Side-chain edits in an antibody Fv modelled against a Flavobacteriales carrier domain

A lone arginine stands among the acidic and hydrophobic side chains of a mostly helical site on the target, a carrier domain-containing protein from Flavobacteriales. All structures and binding effects described here are computed, not measured.

Target sequence: MENQEEVYEKVYGIIADIAECDVKDLSPDTDLSNEMGVTSLMGLEVLVELERNFEVSLDEEILIKMTTPKDIVAILNEELAN

Starting Fv: VH: EVQLEQSGAELMKPGASVKISCKATGYTSKYRLIEWIKQRPGHSLEWIGEIWIDYGTTYYNEKVKGKVTFTADASSNTAYMQLSSLTSEDSAVYYCARTGKTTGYWGQGTTLTVSS VL: DIELTQSPATLSVTPGDSVSLSCRASQSVNSVLHWYQQKSHESPRLLIKYASTLMSGIPSRFSGSGSGTDFTLSINSVETEDFGVYFCQQAKKFPLTFGGGTKLDIK

Binder residues carry H: for the heavy chain or L: for the light, while target residues, including that arginine, Arg52, have no prefix. Numbering is sequential along each chain. Each design is made from the best so far, called the incumbent.

H:G100V adds a branched side chain in CDR-H3, where the glycine grazes Glu45. The design is predicted to bind far worse. No reliable pose emerges, so contacts cannot explain the loss; the loop may need glycine's small size or flexibility.

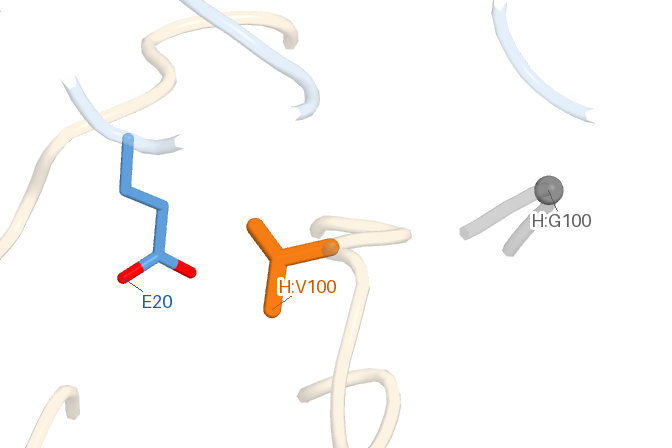
H:G100V laid onto the earlier pose near Glu20, with the old residue gray, the new one orange and the target blue. These views use one predicted model apiece and draw its polar contacts as dashes; only those that persist from model to model count as bonds in the text.

H:L33R replaces a CDR-H1 leucine that only brushes Asp17 and Glu49. The edit is computed to be favorable and is kept. The arginine forms salt bridges with both carboxylates, which probably outweighs its proximity to Arg52 and the loss of the bridges from H:Arg98 to Glu49 and H:Lys101 to Glu20. H:Tyr59 also gains a hydrogen bond to Asn53.

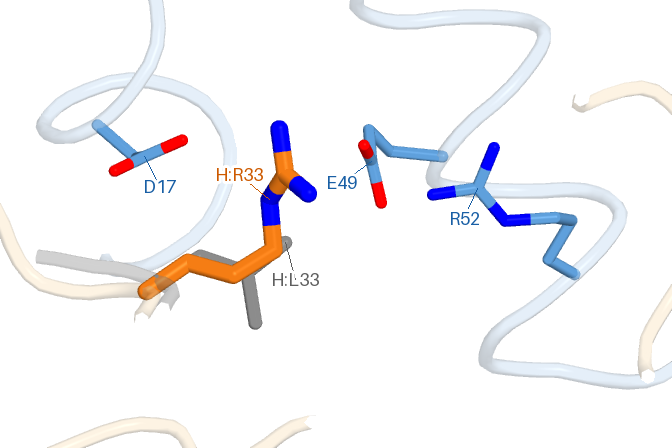
H:L33R with Asp17, Glu49 and Arg52.

L:L96Q puts an amide in place of a CDR-L3 leucine resting against Arg52. Predicted binding is worse. Glutamine keeps that contact and salt bridges appear elsewhere, so the contacts leave the decline unexplained.

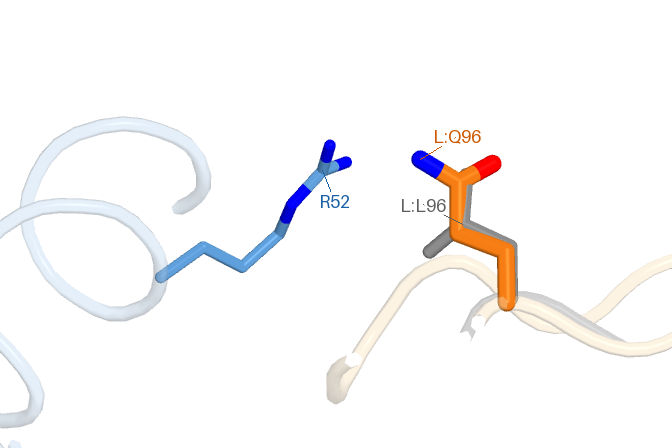
L:L96Q beside Arg52.

In CDR-H2, H:W52H exchanges the tryptophan lying against Ile14 and Asp17 for histidine. This is computed to be unfavorable. Histidine hydrogen-bonds to Asn53 instead, apparently a poor return for the indole's broad packing surface.

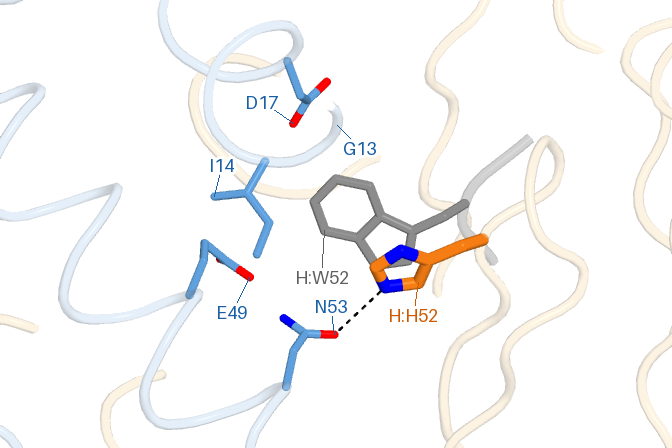
H:W52H with Gly13, Ile14, Asp17, Glu49 and Asn53.

H:K101W + L:L96Q alters a CDR-H3 lysine touching Glu20 together with the leucine on Arg52. The pair is predicted to bind worse than the incumbent. Tryptophan meets Asp17 and Ile18, glutamine stays on Arg52, and L:Thr53 leaves Leu41. Since L:L96Q is unfavorable alone, the tryptophan's own effect is unclear.

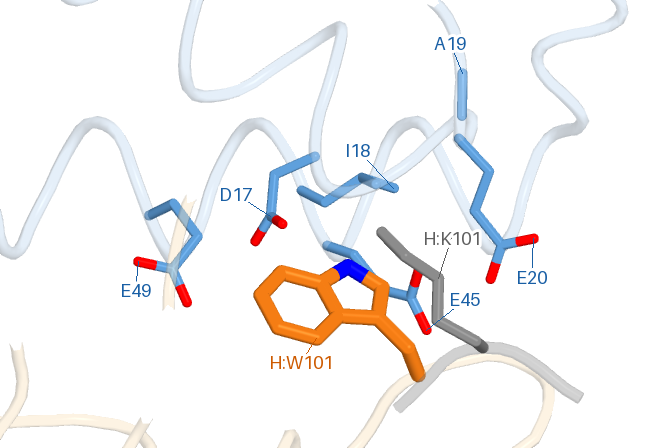
H:K101W with Asp17, Ile18, Ala19, Glu20, Glu45 and Glu49.

H:I53P + H:Y55F changes two CDR-H2 residues, an isoleucine with no persistent target contact and a tyrosine against Glu9. The design is predicted to bind far better and becomes the incumbent. Proline also stays off the target, but phenylalanine nestles among Glu9, Lys10, Gly13, Ile14 and Asn53. Elsewhere, H:Glu50 gains a salt bridge to Arg52 and H:Trp52 reaches Glu49. Shedding the hydroxyl may let the ring seat more closely, although this design cannot separate the two edits.

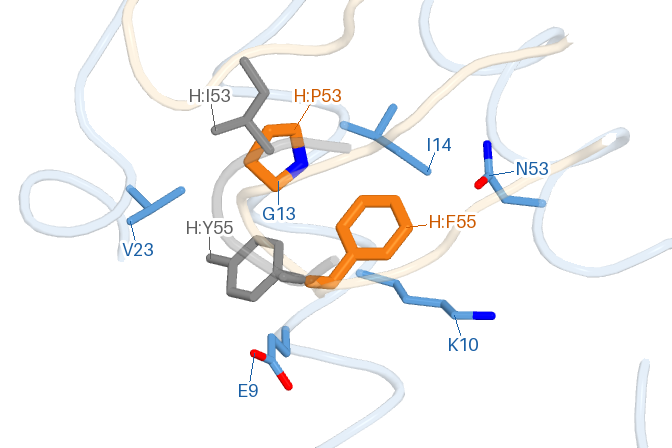
H:I53P + H:Y55F with Glu9, Lys10, Gly13, Ile14, Val23 and Asn53.

L:Y50P + L:F94Y replaces a CDR-L2 tyrosine spanning Leu41, Leu44 and Glu45 and a CDR-L3 phenylalanine on Arg52. The combination is computed to be unfavorable. The new tyrosine still meets Arg52, whereas proline reaches only Leu41. Reduced coverage of that helix is a plausible cause, though neither edit is tested alone.

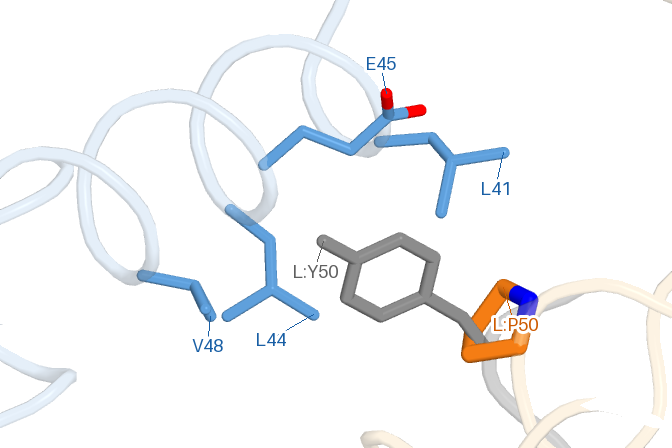
L:Y50P with Leu41, Leu44, Glu45 and Val48.

L:L96F swaps the leucine against Arg52 for an aromatic ring. Binding is predicted to be far worse. The pose shifts, the ring merely skims Glu49, and H:Arg33 loses a backbone hydrogen bond to Asp17. Taken with the glutamine result, this suggests a position suited to a nonpolar side chain of modest size.

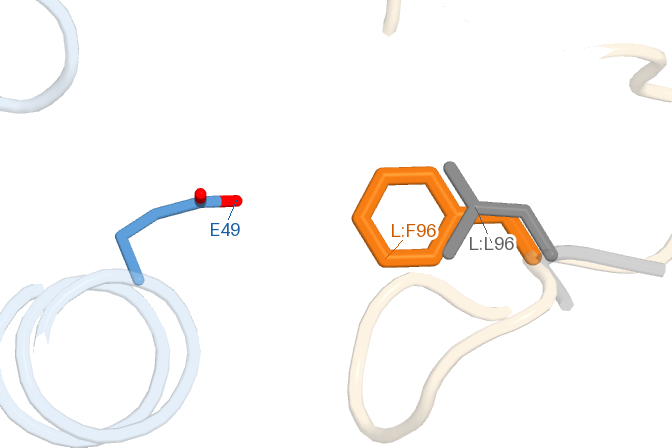
L:L96F near Glu49, with the old binder laid onto the new pose.

H:F55Y restores the hydroxyl to the ring lodged among Glu9, Lys10, Gly13, Ile14 and Asn53. The edit is computed to be strongly unfavorable. Tyrosine hydrogen-bonds to Asn53 but packs only against Lys10. Because H:Pro53 remains, this isolates the value of phenylalanine in this loop, probably a close fit that the hydroxyl disturbs.

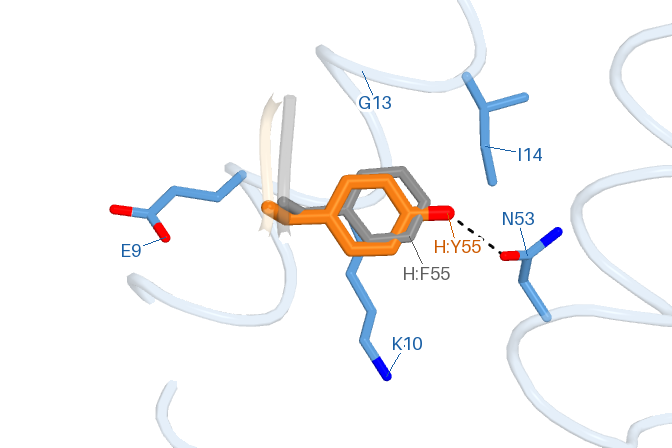
H:F55Y with Glu9, Lys10, Gly13, Ile14 and Asn53.

H:F55W + H:Y59L enlarges the same ring and replaces the CDR-H2 tyrosine hydrogen-bonded to Asn53. This design is predicted to bind worse. Tryptophan touches Lys10 and Gly13 and bonds to Asn53 but misses Glu9 and Ile14. Leucine lies against Arg52, which loses its hydrogen bond to the L:Ala91 backbone. Either edit could be responsible.

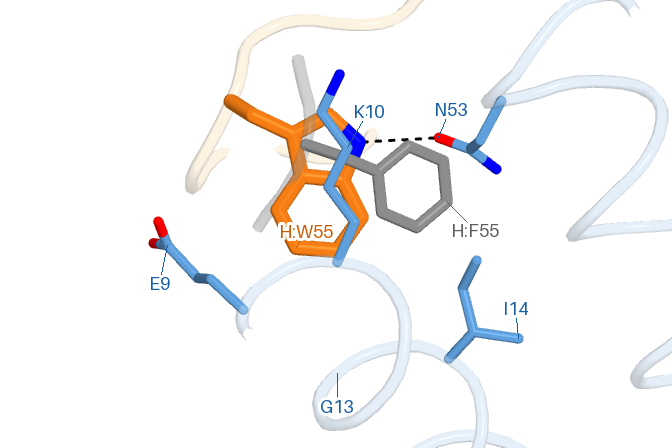
H:F55W with Glu9, Lys10, Gly13, Ile14 and Asn53, the old binder laid onto the new pose.

H:Y105H changes a CDR-H3 tyrosine that makes no lasting contact with the target. The edit is computed to be roughly neutral, and the incumbent stands. Histidine does not engage the target either, which likely explains the indifference.

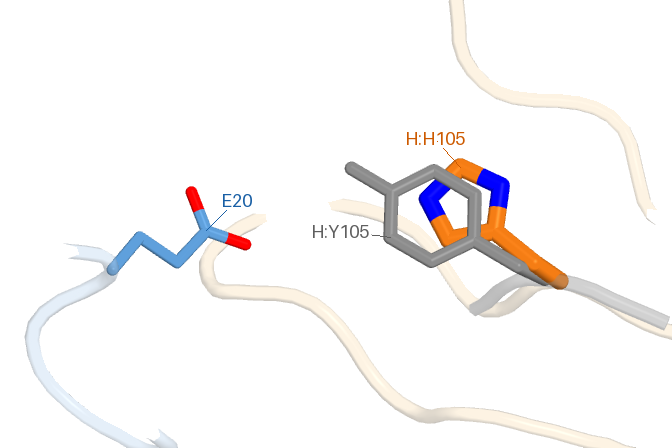
H:Y105H shown with Glu20.

H:R33D + H:F55G reverses the charge paired with Asp17 and Glu49 and removes the ring lying over Gly13 and Ile14. Predicted binding is far worse. Aspartate sits near the like-charged Asp17, glycine holds no contact, and the bridge from H:Glu50 to Arg52 disappears. Repulsion and lost packing may both contribute, in unknown shares.

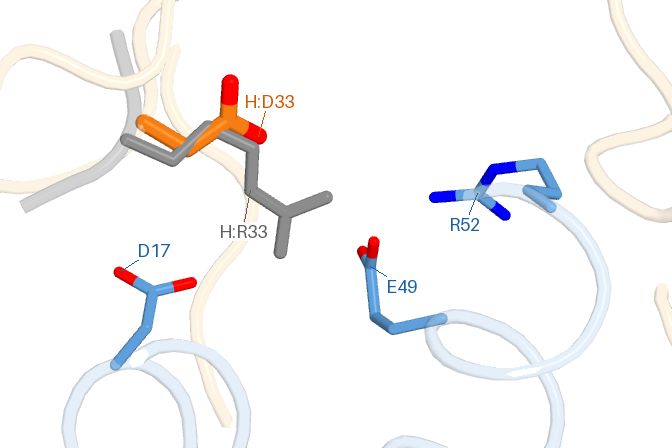
H:R33D with Asp17, Glu49 and Arg52.

H:W52S substitutes serine for the tryptophan now covering Ile14, Asp17 and Glu49. The change is computed to be highly unfavorable. Serine scarcely reaches Asn53, the pose moves, and H:Arg33 loses its hold on Asp17. With histidine also falling short, the large indole appears to help seat the heavy chain.

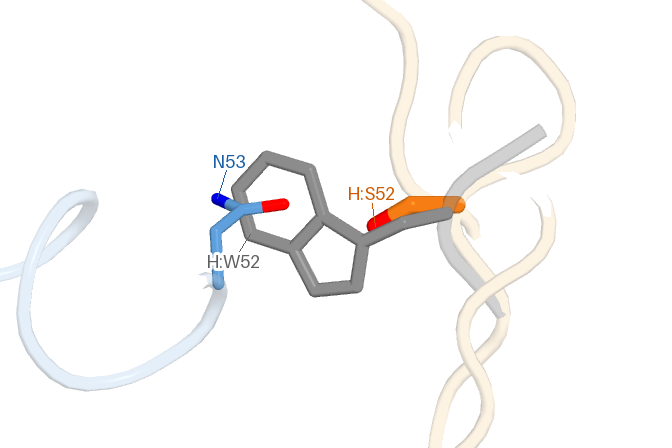
H:W52S near Asn53, with the old binder laid onto the new pose.

H:D54S substitutes serine for a CDR-H2 aspartate against Gly13 and Val23. The design is predicted to bind better and takes over as incumbent. Serine only grazes Glu9 and Gly13, while H:Arg32 gains contact with Glu20 and H:Arg33 loses its salt bridge to Asp17. These contacts do not clearly explain the gain, but removing a negative charge near an acidic surface may help.

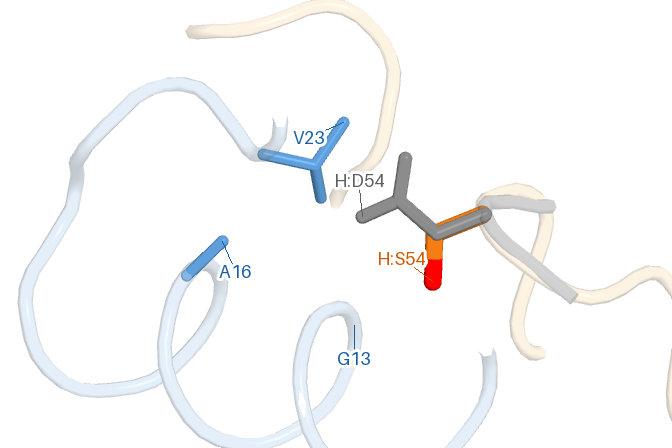
H:D54S with Gly13, Ala16 and Val23.

H:R33Y replaces the arginine that lies near Arg52 and hydrogen-bonds through its backbone to Asp17. The design is predicted to bind far worse. It yields no dependable pose to interpret, though the result fits a preference for a flexible, positive side chain beside the target's carboxylates.

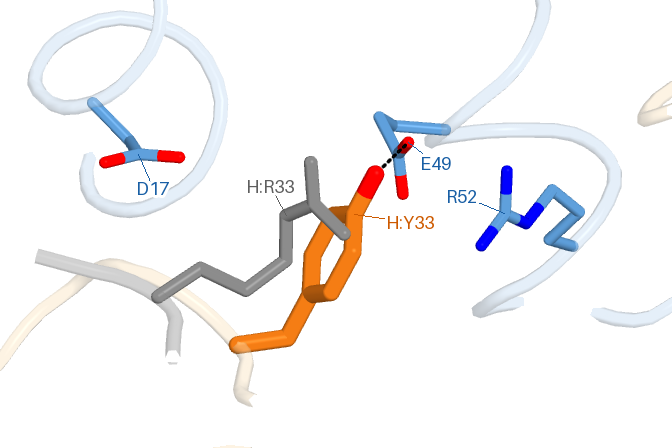
H:R33Y with Asp17, Glu49 and Arg52.

The best design overall carries H:L33R + H:I53P + H:D54S + H:Y55F. It has a confidently modelled interface and is predicted to bind far better than the starting Fv.

Final Fv: VH: EVQLEQSGAELMKPGASVKISCKATGYTSKYRRIEWIKQRPGHSLEWIGEIWPSFGTTYYNEKVKGKVTFTADASSNTAYMQLSSLTSEDSAVYYCARTGKTTGYWGQGTTLTVSS VL: DIELTQSPATLSVTPGDSVSLSCRASQSVNSVLHWYQQKSHESPRLLIKYASTLMSGIPSRFSGSGSGTDFTLSINSVETEDFGVYFCQQAKKFPLTFGGGTKLDIK

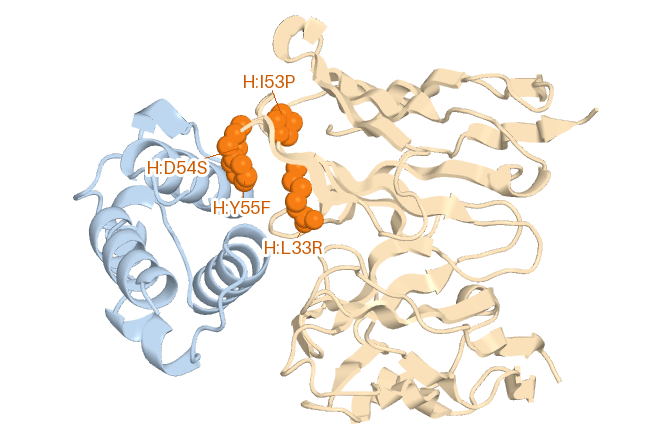
The final complex, with the target pale blue, the binder pale orange and side chains that differ from the start as orange spheres.

Against this target, the predictions favor two aromatic residues around Ile14: tryptophan at H:52 and phenylalanine at H:55. Nearby, they prefer arginine at H:33, even though its salt bridges do not persist in the final model, and neutral serine over aspartate at H:54. Proline at H:53 accompanies these, but its own contribution is untested. On the light chain they favor leucine at L:96 against Arg52 and, less certainly, tyrosine at L:50 across Leu41, Leu44 and Glu45. They argue against valine in place of H:Gly100, a polar or bulkier residue at L:96, and trading aromatic packing at H:52 or H:55 for a hydrogen bond to Asn53.